# Mutating a minibinder against an SRPBCC family protein

The target is an SRPBCC family protein from Actinomycetes.

Target sequence: MTTIEVSETATLAVPIDRVWEVVSNTARYADWVHGVVEVTDDHGPATVGRTYSEVNKSVGPLTMRTTWTVREVDPQRTRVDTGVGLAPLQNFVNVFDFRANRDGGTEMTYTARYSVGLGPVGVILERLLRPGMRHGFQTSMRNLEDLITAEG

Starting binder sequence: HETKKEILQRMIAILAFILNAMQERIEREEAEGKEEYKKIIKELKEMFRDLLPILKKVQRYAEKPDEISEEALRELVEEFDRAMRKIARKLEAM

This is the structural model for those sequences.
């Protein structure tokens, strides 16, 4: 098994309490998370042990359903979720990190960590996915900033 | 031990994931329109065309897994493996 990490950091010109509020409300993920079409099976705000499911449709014919479990919540600092339904990707973890900056904005880091098998399928997944994931994380954080700005 | 149905379903999941990732990357990079992307896009499209018939064949077998001989399944797995190795080599070369 090979462990892969993809991470992007952005500075959002919005207050950290607003960023945290929106990120904690998993029912809203289709409003900002790139590729998420719909949130289903949502059981309330992100607290440890809660689950939610996403219907993810990248541009193409395939729809994937992913179920996430909230593993860590450190208010306005860190959120960690583990995911299933991402075969052939294994041990999938999303990490959100936040820090208030001195200008009243938020530094946010969006990280995915996952494992792929050894052999040709693993090579394909490693080489093929990284650019799209980086793009998706950057887009998601821009969407999050725009969403919060529009709400005032 | 994996059943024939489980083997076929795992191959479908792998193929579908790869094809979807290829399609997403092709469409995004075409939209950016950079000259440096043209070769990569052409190669991804060729890989996509090569894999799609394999996915369709695996899906067809998965509809009636008990009707597939062990030999036919072995041949399909070998075809899948050859395609994966070819694509891995192409991606490493890019």
């Amino acid at each position: 098994m090979t462990t892969i990490e993809v991470s992007e950091t952005a500075t959002l010109a919005v207050p950290i309490d607003r960023v945290w509020e929106v990120v904690s409300n998993t029912a809203r993920y289709a409003d900002w998370v790139h590729g998420v079409v719909e949130v289903t099976d949502d059981h309330g705000p992100a607290t440890v042990g809660r689950t939610y499911s996403e219907v993810n449709k990248s541009v193409g014919p395939l729809t994937m359903r992913t179920t996430w479990t909230v593993r860590e919540v450190d208010p306005q600092r860190t959120r960690v979720d583990t995911g299933v339904g991402l075969a052939p990707l294994q041990n999938f973890v999303n990490v959100f990190d936040f820090r208030a900056n001195r200008d009243g904005g938020t530094e946010m880091t969006y990280t995915a960590r996952y494992s792929v098998g050894l052999g040709p399928v693993g090579v394909i997944l490693e080489r093929l996915l990284r650019p799209g994931m980086r793009h998706g994380f950057q887009t998601s954080m821009r969407n999050l900033e725009d969403l919060i700005t529009a709400e005032g | 031990h994996e059943t024939k149905k489980e083997i076929l379903q795992r191959m479908i999941a792998i193929l579908a994931f790869i094809l979807n990732a290829m399609q997403e990357r092709i469409e995004r990079e075409e939209a950016e329109g950079k000259e440096e992307y043209k070769k990569i896009i052409k190669e991804l499209k060729e890989m996509f065309r090569d894999l799609l018939p394999i996915l369709k064949k695996v899906q067809r077998y998965a509809e009636k897994p008990d009707e597939i001989s062990e030999e036919a399944l072995r041949e399909l797995v070998e075809e899948f493996d050859r395609a994966m190795r070819k694509i891995a080599r192409k991606l490493e070369a890019m």

Every structure here is a prediction, and every binding outcome is computed from those structures rather than measured.

## Tryptophan in place of Ala13, leucine in place of Asn20

What do these mutations in the binder's first helix do to binding? Very little: predicted binding is about the same, and the starting design remains the parent, the best design so far.

Ala13 has no steady contact, whereas tryptophan reaches the target's Leu62 and Met64 and hydrogen-bonds to its Ala87 backbone. Position 20 shifts from the target's Leu62 to its Val59, Gly60 and Pro61. The added contacts bring no net benefit.

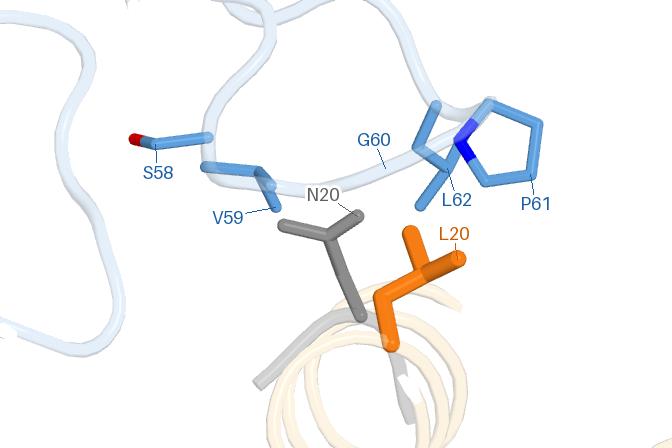
Leucine in place of Asn20, with the old side chain gray, the new one orange and target residues Ser58 to Leu62 blue. Dashes in these pictures mark polar contacts in a single prediction; the text counts only contacts that most of the models share.

## Serine in place of Met84, threonine in place of Ile87

Is this variant, mutated in the third helix, worse at binding than the parent? No, it is predicted to be better, and it becomes the parent.

Met84 lies against the target's Pro120, Val121 and Ile124; serine keeps only Pro120. Threonine touches target Ile124, as isoleucine does. The binder's Asn20 gains contact with target Ser58 and a hydrogen bond to the Val59 backbone, while its Leu91 loses a backbone hydrogen bond to target Arg127. Less bulk may let the binder settle differently against the target helix, but neither mutation can take the credit alone.

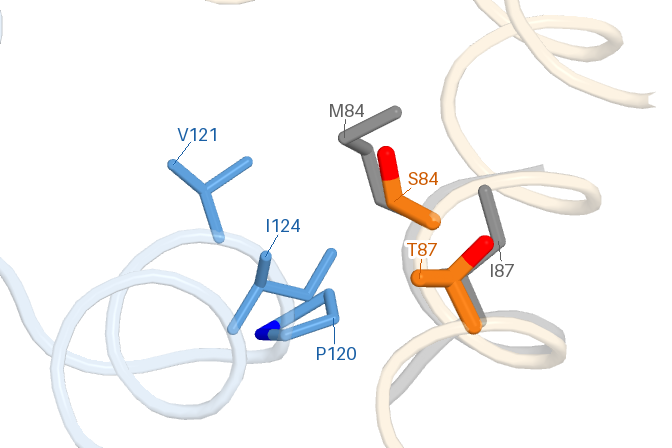
Serine in place of Met84 and threonine in place of Ile87, with target Pro120, Val121 and Ile124.

## Proline in place of Glu24, histidine in place of Phe48

Does this pair leave affinity intact? No, predicted affinity drops sharply, and the parent stays.

Glu24, in the first helix, only grazes the target's Gly132 and His135; proline meets its Gly60 instead. Phe48, in the second helix, covers target Val59, but histidine finds no steady partner. The binder's Asn20 also loses its hold on Val59. Proline may distort the helix, and the more polar histidine may suit valine poorly; either could be responsible.

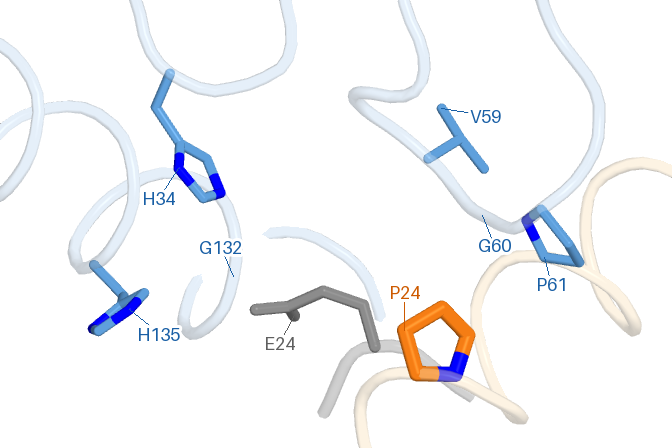
Proline in place of Glu24, with target residues including Val59, Gly60, Gly132 and His135.

## Methionine in place of Gln59

What consequence does this second-helix mutation have for binding? Predicted binding becomes stronger, and the variant is the new parent.

The binder's Gln59 hardly reaches the target's Leu62, while methionine rests against it. A flexible, nonpolar side chain suits an exposed leucine better than an amide does, which probably explains the gain. It comes even though the binder's Asn20 loses its hydrogen bond to the target's Val59 backbone.

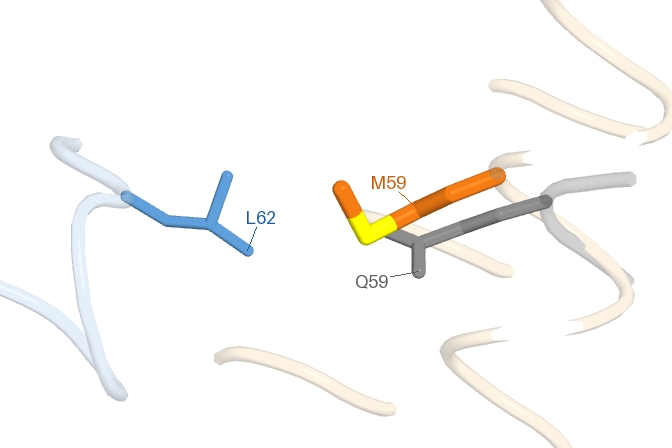
Methionine in place of Gln59, with target Leu62.

## Isoleucine in place of Glu24, asparagine in place of Leu91

Does this variant bind worse than the parent? Yes, it is predicted to be far worse, and it is set aside.

Glu24 brushes the target's His34, and isoleucine makes no lasting contact. Leu91, in the third helix, lies against target Ile124 and Arg127. Asparagine keeps Arg127 and adds hydrogen bonds involving that residue and the target's Val123 backbone, but gives up Ile124. New contacts from binder Ile18 to target Leu125 and binder Leu55 to target Leu62 do not compensate. Putting a polar group on a hydrophobic patch is a plausible cause, though Ile24 may contribute.

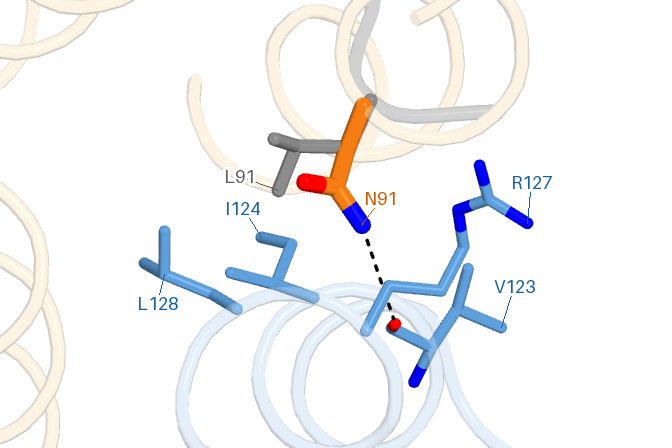
Asparagine in place of Leu91, with target Val123, Ile124, Arg127 and Leu128.

## Methionine in place of Phe17, glutamate in place of Arg25

Do these first-helix mutations leave affinity where it is? No, predicted affinity increases, and both are carried forward.

Phe17 sits among the target's Met64, Pro88, Leu89, Leu125 and Leu129; methionine keeps all but Met64. Arg25 touches target Pro131, whereas glutamate forms a salt bridge with target Arg127. The binder's Ile18, Ala88 and Leu91 gain the target's Leu125, Ile124 and Leu128, respectively, while its Ser84 and Glu92 lose their contacts with target Pro120 and Arg127. The pliable methionine may let the helices fit more closely, and the charge pairing may help, but this variant cannot separate the two.

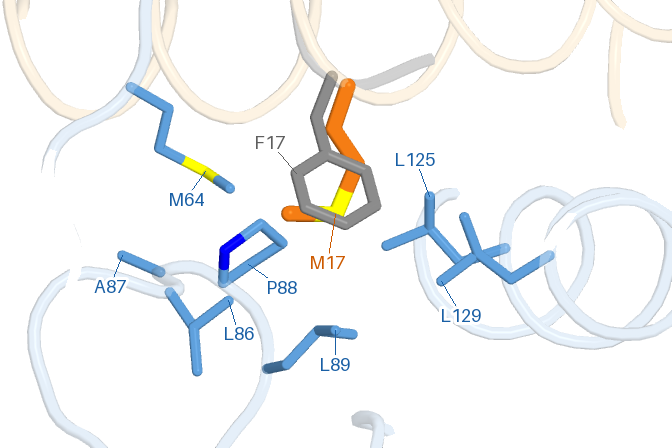
Methionine in place of Phe17, with target residues including Met64, Pro88, Leu89, Leu125 and Leu129.

## Glutamine in place of Ile14, glutamine in place of Arg28

How do these first-helix glutamines affect binding? Predicted binding is essentially unchanged, so the parent stays.

Gln14 keeps isoleucine's contacts with the target's Pro88 and Val121. Gln28 lies against target His135, as arginine does, and adds a hydrogen bond to it. The binder's Ser84 regains target Pro120 while its Ala88 loses target Ile124. Small gains and losses may cancel.

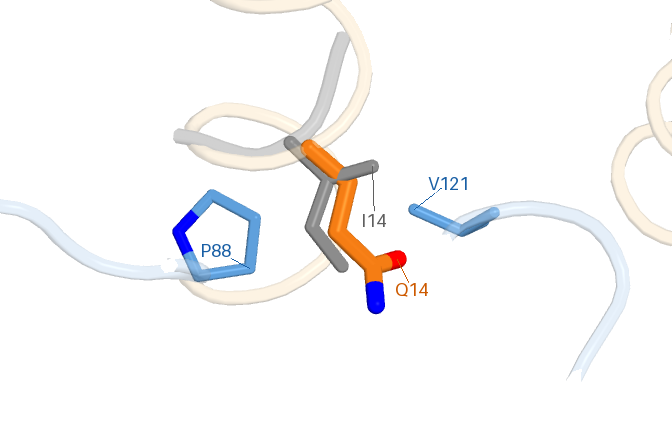
Glutamine in place of Ile14, with target Pro88 and Val121.

## Tyrosine in place of Phe48

Is the tyrosine variant a poorer binder than the parent? No, it is predicted to be equivalent, and phenylalanine is retained.

Both rings lie against the target's Val59. The six-membered aromatic ring appears to supply the contact, with the hydroxyl adding little.

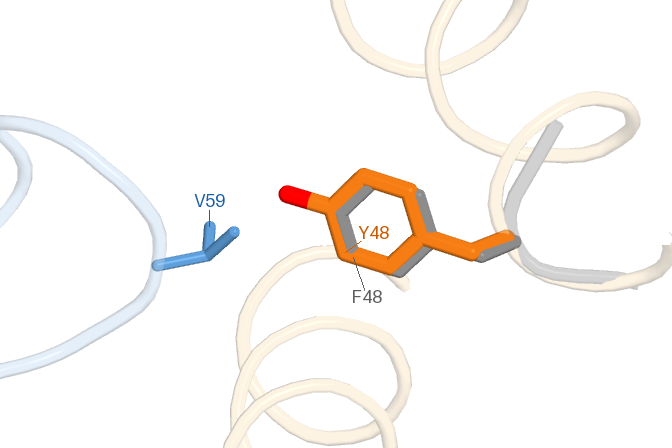
Tyrosine in place of Phe48, with target Val59.

## Isoleucine in place of Thr87, isoleucine in place of Leu91

Does affinity survive these third-helix mutations? Yes, predicted affinity is intact, though no higher, and the parent stays.

Position 87 touches the target's Ile124 either way. Ile91 keeps leucine's contacts with target Arg127 and Leu128 but loses Ile124. Since Asn91 also loses Ile124, that loss alone seems an unlikely explanation for the earlier drop; staying nonpolar may matter more. Restoring Ile87 without a net cost also hints that threonine is not essential.

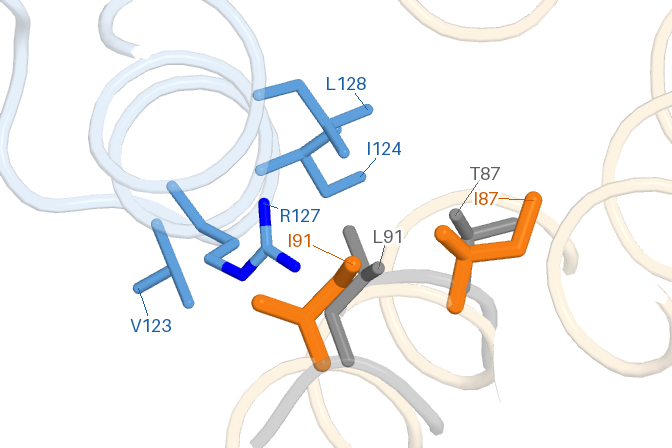
Isoleucine in place of both Thr87 and Leu91, with target Val123, Ile124, Arg127 and Leu128.

## Lysine in place of Asn20

What does this mutation do to binding? Predicted binding hardly changes, and asparagine is kept.

Asn20 touches the target's Ser58 and Val59. Lysine keeps Ser58 and trades Val59 for a hydrogen bond to the target's Lys57 backbone. This stretch of strand seems to accept different partners about equally.

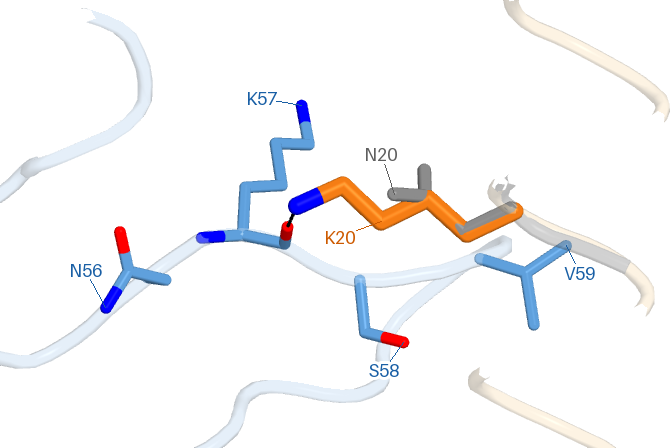
Lysine in place of Asn20, with target residues Asn56 to Val59.

## Phenylalanine in place of Arg85

Is this third-helix variant worse at binding? No, it is predicted to match the parent, which remains in place.

Arginine and phenylalanine both rest against the target's Pro120. Aromatic rings often pair well with proline, but here the ring gains no new partner and no evident advantage.

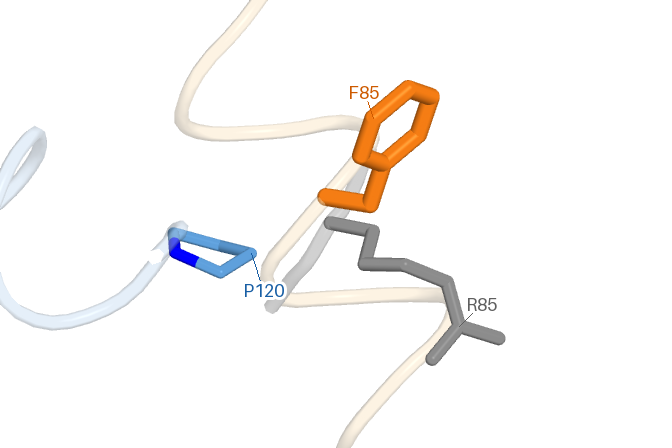
Phenylalanine in place of Arg85, with target Pro120.

## Aspartate in place of Glu25, glutamate in place of Arg85

Do these acidic residues leave affinity intact? Yes, predicted affinity is about the same, and neither is adopted.

The shorter aspartate loses the salt bridge to target Arg127 and only skims the target's Leu128, Pro131 and Gly132. Glu85 still touches target Pro120, and the binder's Arg28 gains target Pro131. The salt bridge appears dispensable, and position 85 seems indifferent to charge.

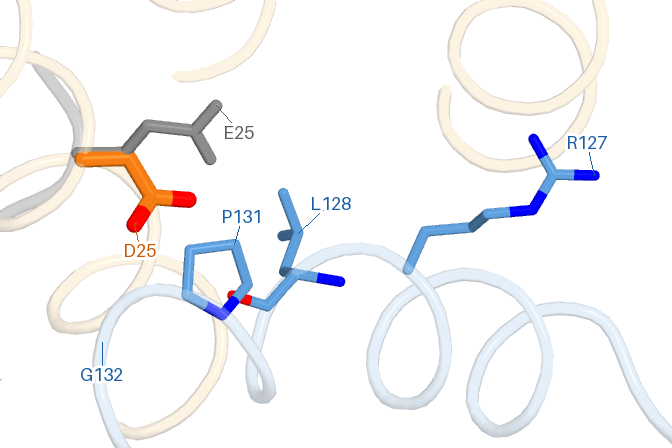
Aspartate in place of Glu25, with target Arg127, Leu128, Pro131 and Gly132.

## Serine in place of Ala13, arginine in place of Glu25

What consequence does this pair have for binding? Practically none is predicted, and the parent stays.

Serine, like alanine, makes only glancing contact with the target's Ala87 and Pro88. Arg25 gives up the salt bridge and just brushes target Arg127 and Leu128, while the binder's Ala16 gains a backbone hydrogen bond to target Ser58. Tolerance of the original arginine points toward Met17 as the source of the earlier gain, although Ser13 and the new bond could mask a cost.

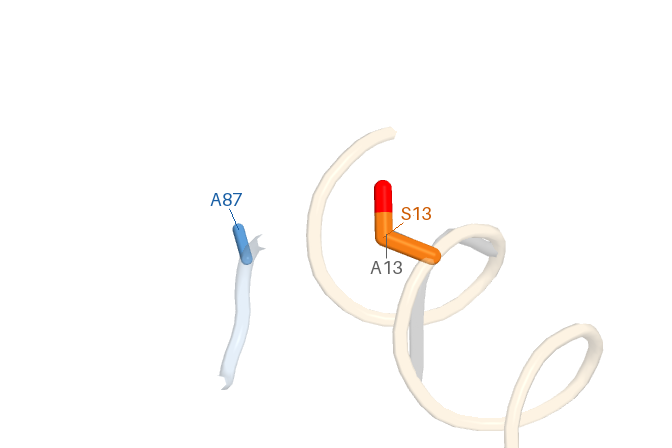
Serine in place of Ala13, with target Ala87.

## Alanine in place of Ser84

Does the alanine variant bind less well than the parent? No, the two are equivalent in the predictions, and serine remains.

Ser84 now sits almost out of reach of the target's Pro120, Val121 and Ile124, while alanine touches Pro120. The hydroxyl is evidently unnecessary, consistent with small size being the useful feature here.

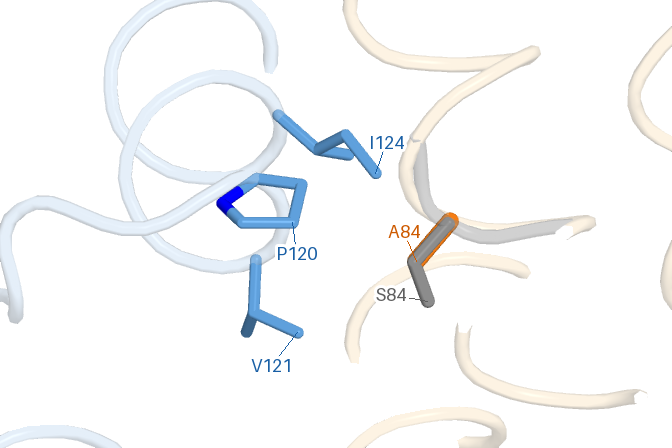
Alanine in place of Ser84, with target Pro120, Val121 and Ile124.

## Arginine in place of Glu24

Does this charge reversal preserve affinity? Yes, predicted affinity holds steady, and the parent is retained.

Glutamate grazes the target's His34, whereas arginine hydrogen-bonds to its Ser58 backbone. The earlier losses with Pro24 and Ile24 therefore probably do not reflect a need for negative charge. Both residues favor helices less than glutamate or arginine, but their accompanying mutations could equally be responsible.

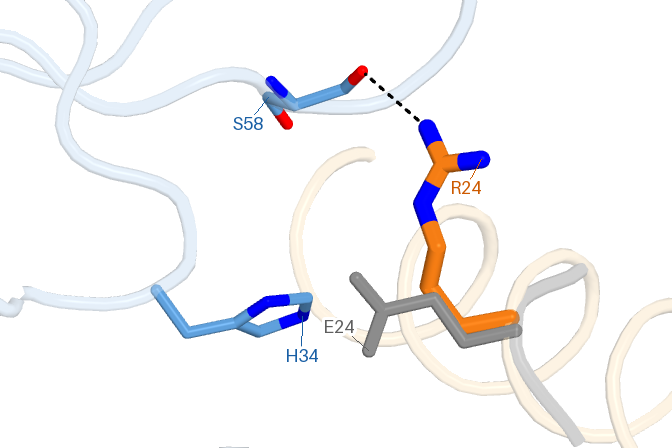
Arginine in place of Glu24, with target His34 and Ser58.

## Valine in place of Ile14

How does this shorter side chain affect binding? Predicted binding is much the same, and isoleucine stays.

Valine keeps the contacts with the target's Pro88 and Val121, so isoleucine's extra carbon seems to contribute little.

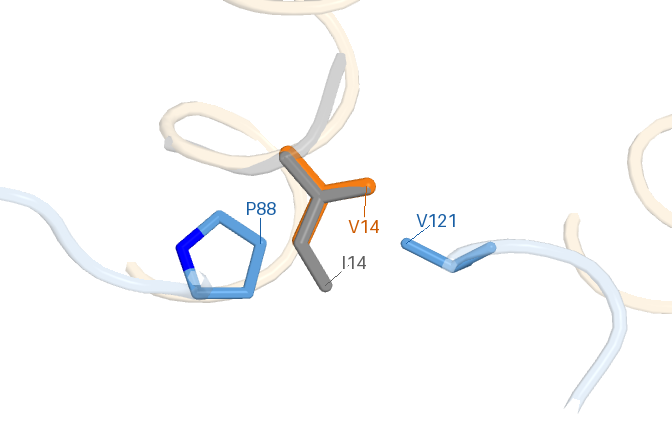
Valine in place of Ile14, with target Pro88 and Val121.

## The best design and what the target favors

The best design carries Met17, Glu25, Met59, Ser84 and Thr87. It is predicted to bind far better than the starting design, with a confidently modelled interface.

Final binder sequence: HETKKEILQRMIAILAMILNAMQEEIEREEAEGKEEYKKIIKELKEMFRDLLPILKKVMRYAEKPDEISEEALRELVEEFDRASRKTARKLEAM

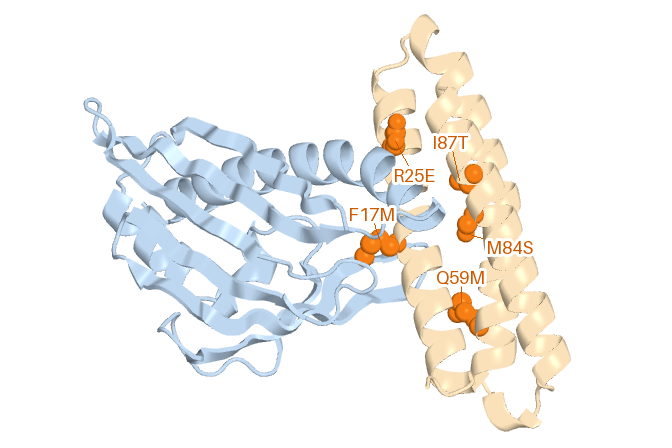
The final complex, with the target pale blue, the binder pale orange and side chains that differ from the start as orange spheres.

The predictions favor nonpolar coverage of the target helix around Val121, Ile124, Leu125 and Leu128, supplied by the binder's Ile14, Ile18, Ala21, Met22, Phe80, Ala88 and Leu91. Binder position 17 links that helix to the target's Pro88 and Leu89, and flexible methionine appears to suit it. Leucine or isoleucine serves at binder position 91, and a small residue at 84.

On the target's neighboring strands, the predictions favor methionine at binder position 59 against Leu62, the only gain traced to a single mutation, and accept phenylalanine or tyrosine at binder position 48 against Val59. Binder positions 13, 14, 20, 25, 28, 85 and 87 tolerate the alternatives tried, and position 24 accepts either charge.

The combinations to avoid are Pro24 with His48 and Ile24 with Asn91, each of which puts a more polar side chain at a hydrophobic contact. Extra hydrogen bonds or a salt bridge do not by themselves promise better predicted binding; well-fitted nonpolar contact appears to matter more.